# Nanobody design review: a ComFB family protein

The target is a late competence development ComFB family protein from Aneurinibacillus, or possibly one domain of it.

Target sequence: MSVINAMENVVKHYFSEFEERQYLKCNCEHCKNDILAIALNQLPSKYVSTAIGEVYMKTLMMDKQVESDVLKEITNAAMIVEKNPHHN

Starting nanobody (VHH), numbered sequentially along the chain: QVQLVESGGGLVQAGGSLRLSCGASGTIDEIFIMGWYRQASGKQRELVASIDIYGNTKYADSVKGRFTISRDNAKNTVYLQMNSLKPEDTAVYYCKAYLRDDGEVLDYWGQGTQVTVSS

Computed backbone of the complex, before any changes:
Amino acid sequence: MSVINAMENVVKHYFSEFEERQYLKCNCEHCKNDILAIALNQLPSKYVSTAIGEVYMKTLMMDKQVESDVLKEITNAAMIVEKNPHHN
Amino acid sequence: QVQLVESGGGLVQAGGSLRLSCGASGTIDEIFIMGWYRQASGKQRELVASIDIYGNTKYADSVKGRFTISRDNAKNTVYLQMNSLKPEDTAVYYCKAYLRDDGEVLDYWGQGTQVTVSS
Repeated sequence: MSVINAMENVVKHYFSEFEERQYLKCNCEHCKNDILAIALNQLPSKYVSTAIGEVYMKTLMMDKQVESDVLKEITNAAMIVEKNPHHN
Repeated sequence: QVQLVESGGGLVQAGGSLRLSCGASGTIDEIFIMGWYRQASGKQRELVASIDIYGNTKYADSVKGRFTISRDNAKNTVYLQMNSLKPEDTAVYYCKAYLRDDGEVLDYWGQGTQVTVSS
């Protein structure tokens, strides 16, 4: 039995689209992981079993309010990380 | 359909000031980022300043302390106060917005406004 946070997959999806719009100055994995971590900590967790996880994730991605909330936190996180990048 | 309209550009002597405005028209649900980019002749377009939905700001190093980006609380308009202008600031200044327009999230660009700083 496994439990996942469906919000992680949703955020990663919108982050990949955000990357294509060239708002990031640094694309290294450390900066990207910092952005994802900051954004996820500002968003509600959506823990579900892996048995229903794919369906639930798709349901979240159809919700325009979820999209807006995620994009707000991704843009904020990107600005925070750019000011204090942690390139390891 | 959203349109971004810049105003406030022009010719100014070094040390002078200008204030650029960018108004977004149309049905706008949310603006995630608005900002200013500039392109000097023969150079690539570069970020000057941006402001996000939470009010966080970002500036190019070359303009920090001289330029201030702000947003009207009535929304959909961003300003760039440019002080202590230098000839190096001469460029076409473009407004850019990342926003939701009637359910669709897209980038929009303005037409640009010329800023010329004479020595």

All structures here, and every gain, loss or lack of change in binding, were computed rather than measured.

## Step 1: R100Q

R100Q, in the binder's CDR3, was predicted to impair binding relative to the starting design. The arginine had rested against target E67 and formed a salt bridge with it, while hydrogen bonding to target S68 and the backbone of K64. With glutamine, the binder could not be placed reliably. A shorter, neutral side chain cannot form that salt bridge and probably could not span the same partners. R100 stayed.

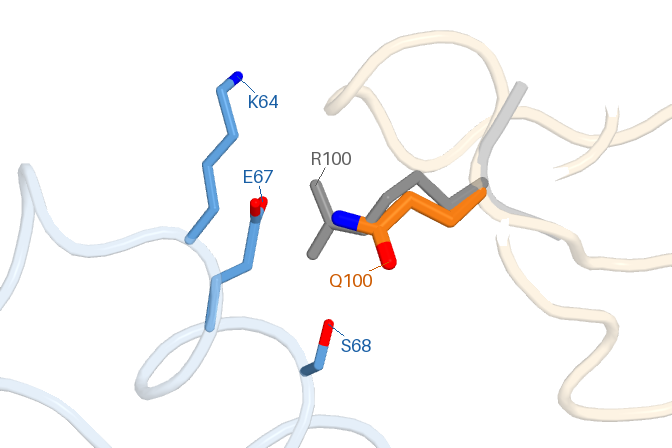
R100Q overlaid on the earlier pose, with the old side chain in gray, the new one in orange and target K64, E67 and S68 in blue. Throughout, dashed lines are the polar contacts of just the one model drawn; a bond that most other predictions lack is treated as absent in the text.

## Step 2: A97P

The CDR3 mutation A97P underperformed in silico. Alanine had only grazed target Y23, yet the proline variant had no dependable binding position, a result that so light a contact does not explain. Proline restricts the backbone and removes its amide hydrogen, so it may have disturbed the base of the loop. Alanine was retained.

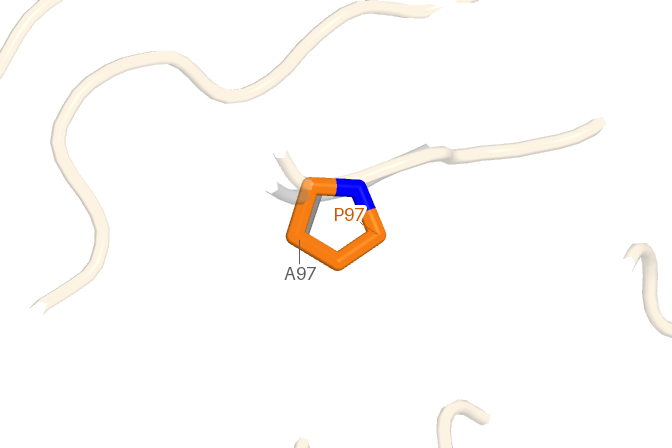
A97P overlaid on the earlier pose, with no target residue near enough to be drawn.

## Step 3: D107Q

D107Q, at the far end of CDR3, was predicted to impair binding. The aspartate had lain against target R21, forming a salt bridge with it and a hydrogen bond with target Y23. The variant's placement was uncertain. Glutamine is both neutral and longer, so either charge or fit could have been responsible. The mutation was dropped.

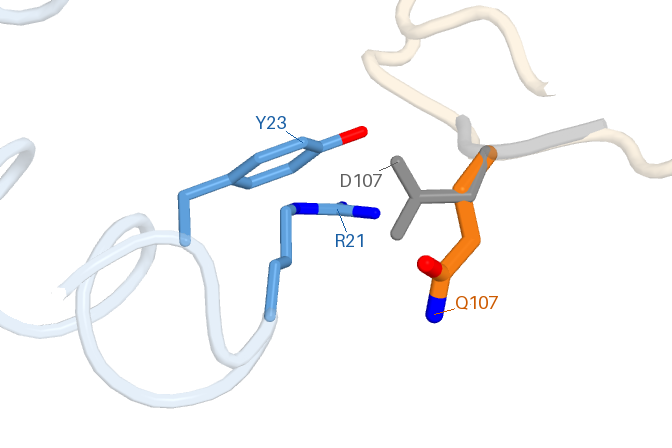
D107Q overlaid on the earlier pose, beside target R21 and Y23.

## Step 4: D107E

D107E also underperformed the starting design in silico. Glutamate preserved the charge that had paired with target R21, but again no reliable complex emerged. Both replacements were one carbon longer than aspartate, which suggests that its short reach suited the spacing of target R21 and Y23. Negative charge alone was not enough, and D107 remained.

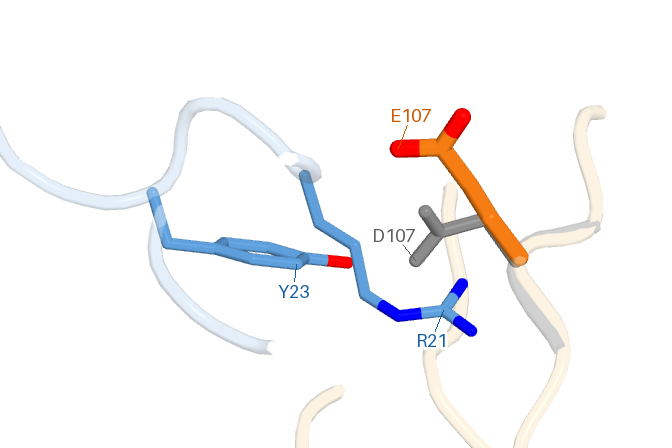
D107E overlaid on the earlier pose, beside target R21 and Y23.

## Step 5: I33T

In CDR1, I33T was predicted to impair binding. Isoleucine had nestled against target F18, Y23 and T75, whereas the threonine variant could not be positioned with confidence. Threonine is similarly branched but smaller and more polar, so it probably covered this largely nonpolar patch less well. The starting design remained the best design so far.

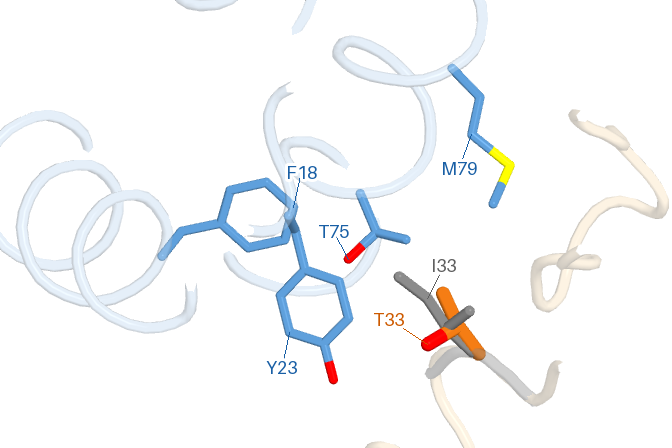
I33T with target F18, Y23, T75 and M79.

## Step 6: I53F

I53F, in CDR2, outperformed the starting design in silico. Both the old and new side chains leaned on target K72, so the gain came without a new partner. Lysine has a long hydrocarbon stem beneath its charged tip, and a broad aromatic ring may have covered it better. This variant became the best design so far.

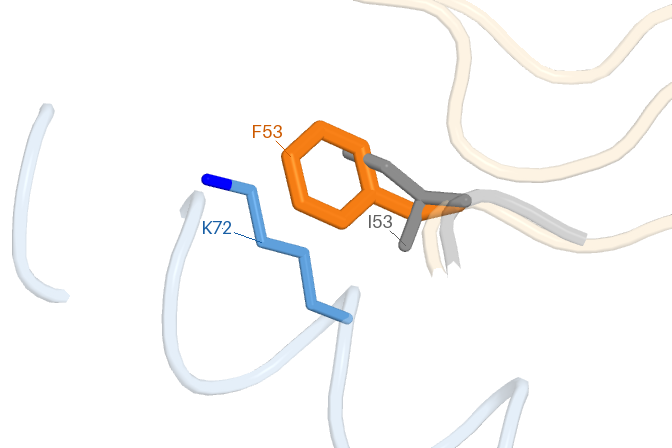
I53F beside target K72.

## Step 7: Y98E

The CDR3 mutation Y98E was predicted to impair binding severely. In the best design so far, the tyrosine sat among target F18, R21, Y23, L71 and T75. With glutamate, no credible pose was found. Although an acid could in principle pair with R21, the surroundings were mostly uncharged, and the lost ring surface probably mattered more. Y98 was kept.

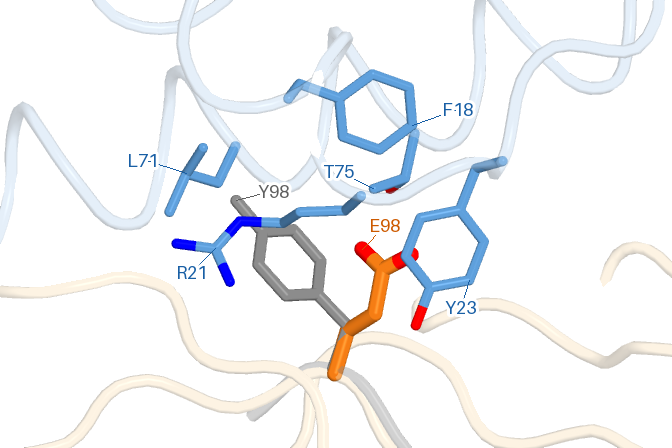
Y98E overlaid on the earlier pose, among target F18, R21, Y23, L71 and T75.

## Step 8: E30I

E30I, in CDR1, was predicted to improve binding. Glutamate had made a hydrogen bond to target S68 and a salt bridge with target K72; isoleucine gave these up and simply rested against K72. Exposed salt bridges often contribute little because water competes for both charges, which may be why the exchange was favorable.

Other contacts shifted too. Binder N56 gained contact with target M79, R100 settled against target K64, and D102 formed a backbone hydrogen bond to K64. Binder K58 and K96 lost contact with target M79 and Y23, respectively. The benefit may therefore not have been purely local. E30I was carried forward with I53F.

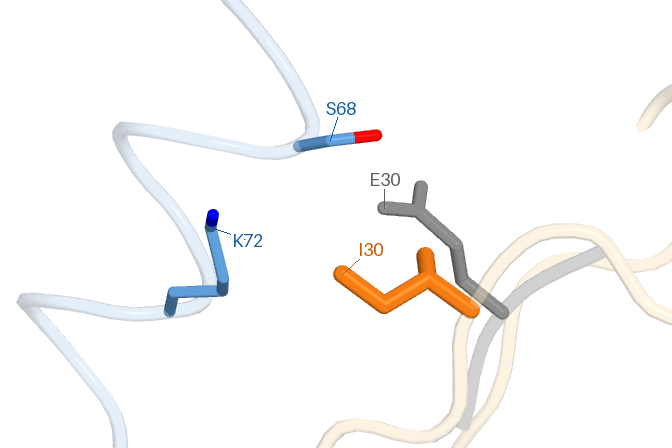
E30I with target S68 and K72.

## Step 9: Y98V

Y98V underperformed the best design so far by a wide margin in silico. The CDR3 tyrosine had been in contact with target F18, R21, Y23 and T75, and the valine variant had no trustworthy placement. Since a small nonpolar residue fared badly, as an acidic one had, the site appeared to need the size and flat face of the ring. Tyrosine stayed.

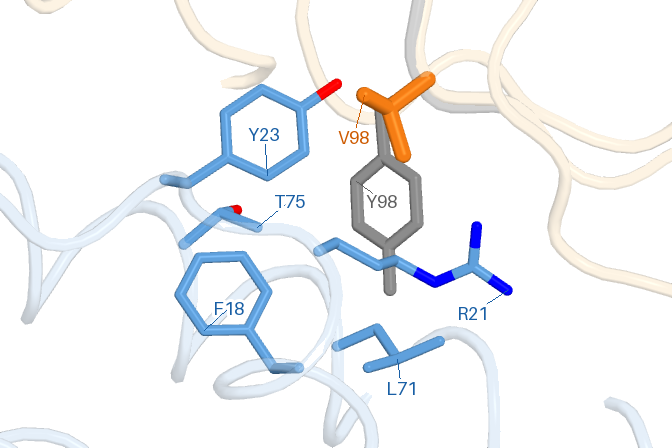
Y98V overlaid on the earlier pose, among target F18, R21, Y23, L71 and T75.

## Step 10: N56S

In CDR2, N56S was predicted to improve binding. Like asparagine, serine hydrogen bonded to target N76 and touched target M79, while binder D102 lost its backbone hydrogen bond to target K64. These contacts do not account for the gain, though the smaller side chain may have made the same bond with less strain. N56S joined the best design so far.

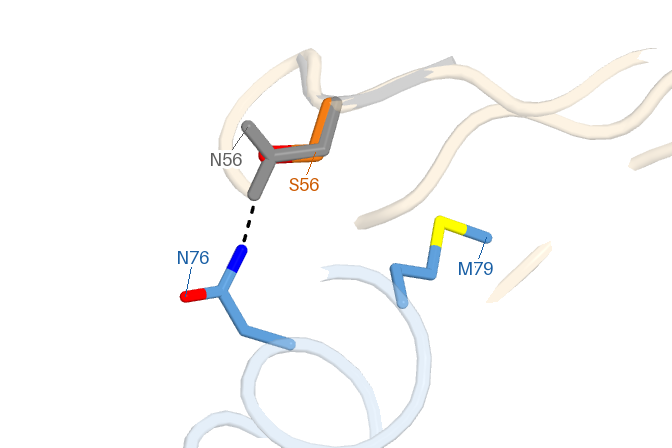
N56S with target N76 and M79.

## Step 11: Y54N

The CDR2 mutation Y54N underperformed badly in silico. Tyrosine had stretched across target K72, E73 and N76 and hydrogen bonded to E73; asparagine managed only a hydrogen bond to N76. Binder D52 and S56 lost their own bonds to N76, and I30 lost a contact it had by then with target S68.

Binder D52 and F53 gained contact with target T75, and S56 bonded to target K83, but these did not compensate. The ring had probably both covered the target helix and held its neighbors in position. Y54 was retained.

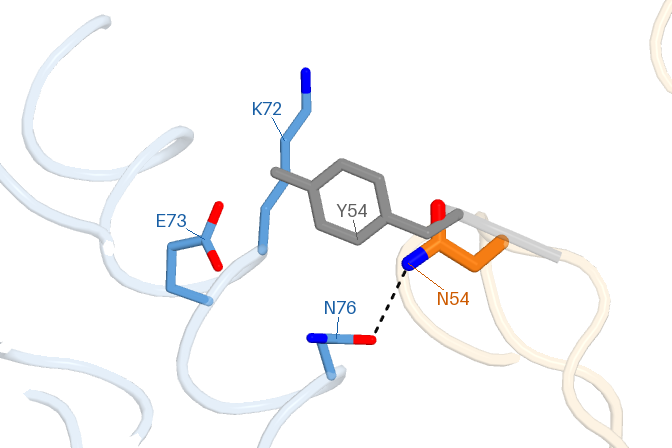
Y54N with target K72, E73 and N76.

## Step 12: F32Q

F32Q, in CDR1, was predicted to impair binding greatly. Phenylalanine had pressed against target S68, L71 and K72, and without it the binder's position became uncertain. A flexible, polar glutamine was probably a poor cover for the leucine and the lysine's stem. The mutation was not kept.

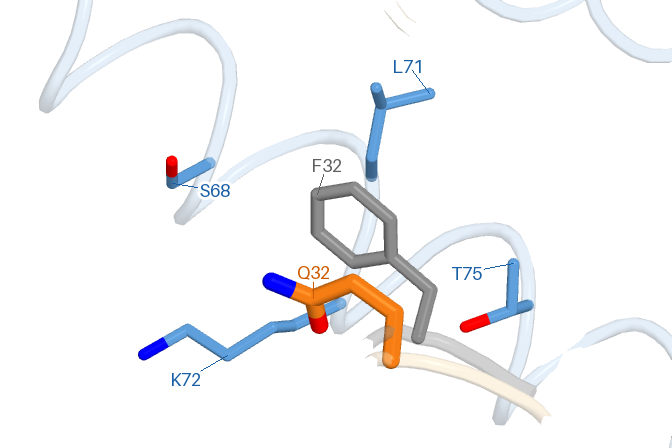
F32Q overlaid on the earlier pose, beside target S68, L71, K72 and T75.

## Step 13: D52N

D52N, in CDR2, outperformed the best design so far in silico. Aspartate had lain against target N76 and M79 and hydrogen bonded to N76. Asparagine kept that bond and the M79 contact, but no longer lay as closely against N76. Binder I30 also lost contact with target S68, as did S56 with M79.

With no contact added, a plausible explanation is that a neutral amide was easier to shield from water beside methionine than a charged carboxylate. D52N was carried forward.

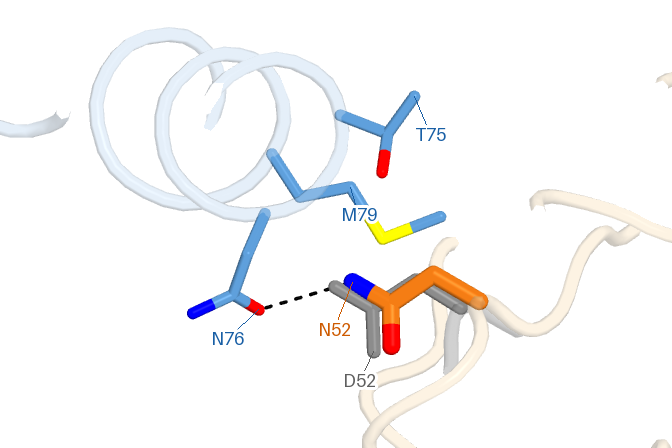
D52N with target T75, N76 and M79.

## Step 14: Y54L

For Y54L in CDR2, the prediction was a large impairment of binding. Leucine touched only target N76, losing tyrosine's contacts with K72 and E73, including the hydrogen bond to E73. Binder N52 and S56 also stopped bonding to N76. Both polar asparagine and nonpolar leucine had now disrupted the bonds from these positions, suggesting that tyrosine's length and shape organized this part of the interface. Y54 stayed.

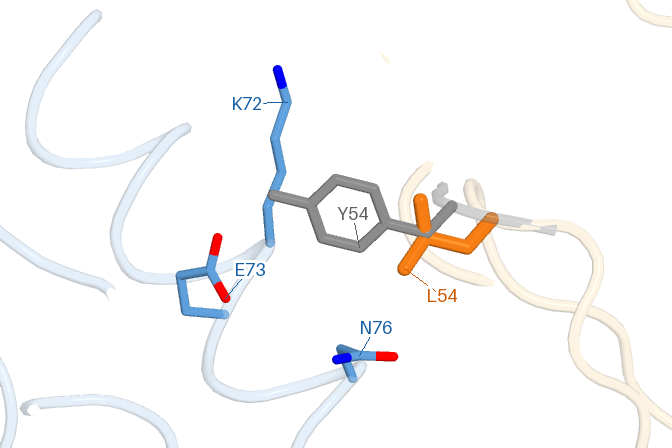
Y54L with target K72, E73 and N76.

## Step 15: I30R

The CDR1 mutation I30R underperformed heavily in silico. By this stage isoleucine only brushed target S68 and K72, and arginine made no lasting contact with the target. So small a contact loss does not explain so large a drop, but repulsion from the positive K72 may have contributed. Isoleucine, now favored over both an acidic and a basic residue, was kept.

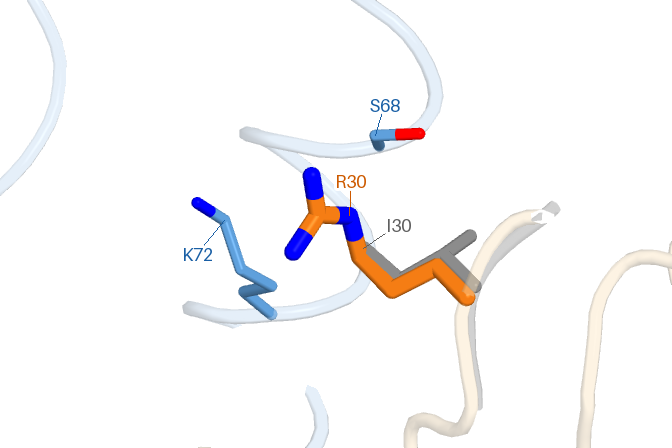
I30R with target S68 and K72.

## Step 16: D101A

D101A, in CDR3, was predicted to leave binding about the same. Neither aspartate nor alanine engaged the target consistently, which fits a side chain lying outside the interface. The best design so far was left unchanged.

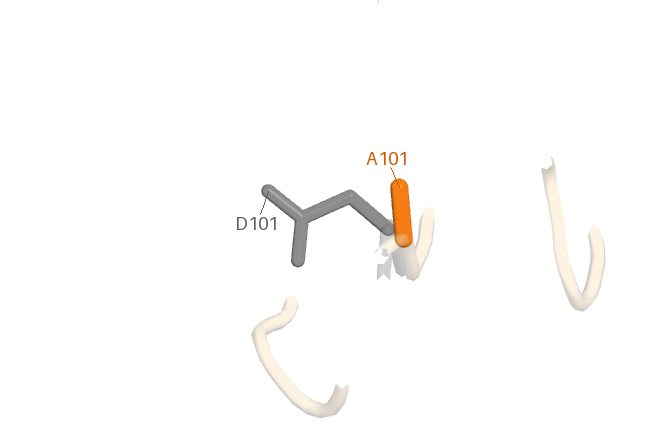
D101A, with no target residue near enough to be drawn.

## The final design

The best design overall came from step 13 and carried E30I, D52N, I53F and N56S. It far outperformed the starting design in silico, and its interface was modelled with confidence.

Final sequence: QVQLVESGGGLVQAGGSLRLSCGASGTIDIIFIMGWYRQASGKQRELVASINFYGSTKYADSVKGRFTISRDNAKNTVYLQMNSLKPEDTAVYYCKAYLRDDGEVLDYWGQGTQVTVSS

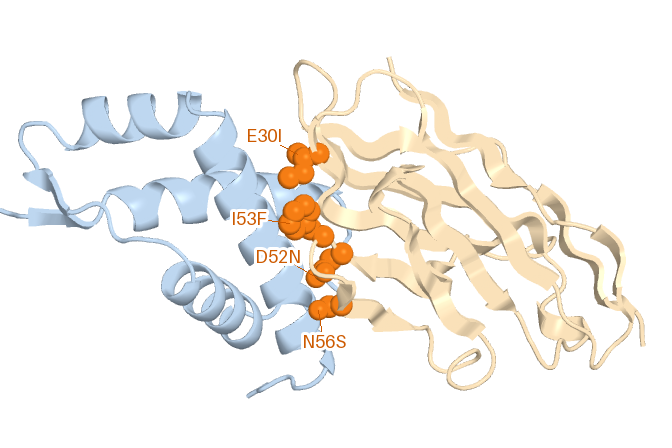
The whole final complex, with the target in pale blue, the binder in pale orange and the side chains that differ from the start as orange spheres.

## What this target wants from a binder

The predictions favored large aromatic side chains at the heart of the interface: binder F32 against target S68, L71 and K72; Y54 across K72, E73 and N76; and Y98 against F18, R21, Y23 and T75. Every replacement tried at these positions carried a large predicted penalty. Nearby, phenylalanine was preferred to isoleucine at binder position 53, against target K72, and isoleucine to threonine at position 33, against Y23 and T75.

Charge was favored where it met a well-placed partner, with binder R100 pairing with target E67 and the short D107 with R21. Elsewhere, neutral residues did better: isoleucine at binder position 30, and asparagine at 52 and serine at 56, both hydrogen bonding to target N76. Binder T57, K58, K96 and V105 also contacted the target, including a salt bridge from K58 to target E82, but they were never varied, so their preferences remain unknown.

The predictions argued against shrinking the aromatic residues, replacing R100 with glutamine, lengthening D107, placing proline at binder position 97 or putting a charge, especially a positive one, at position 30.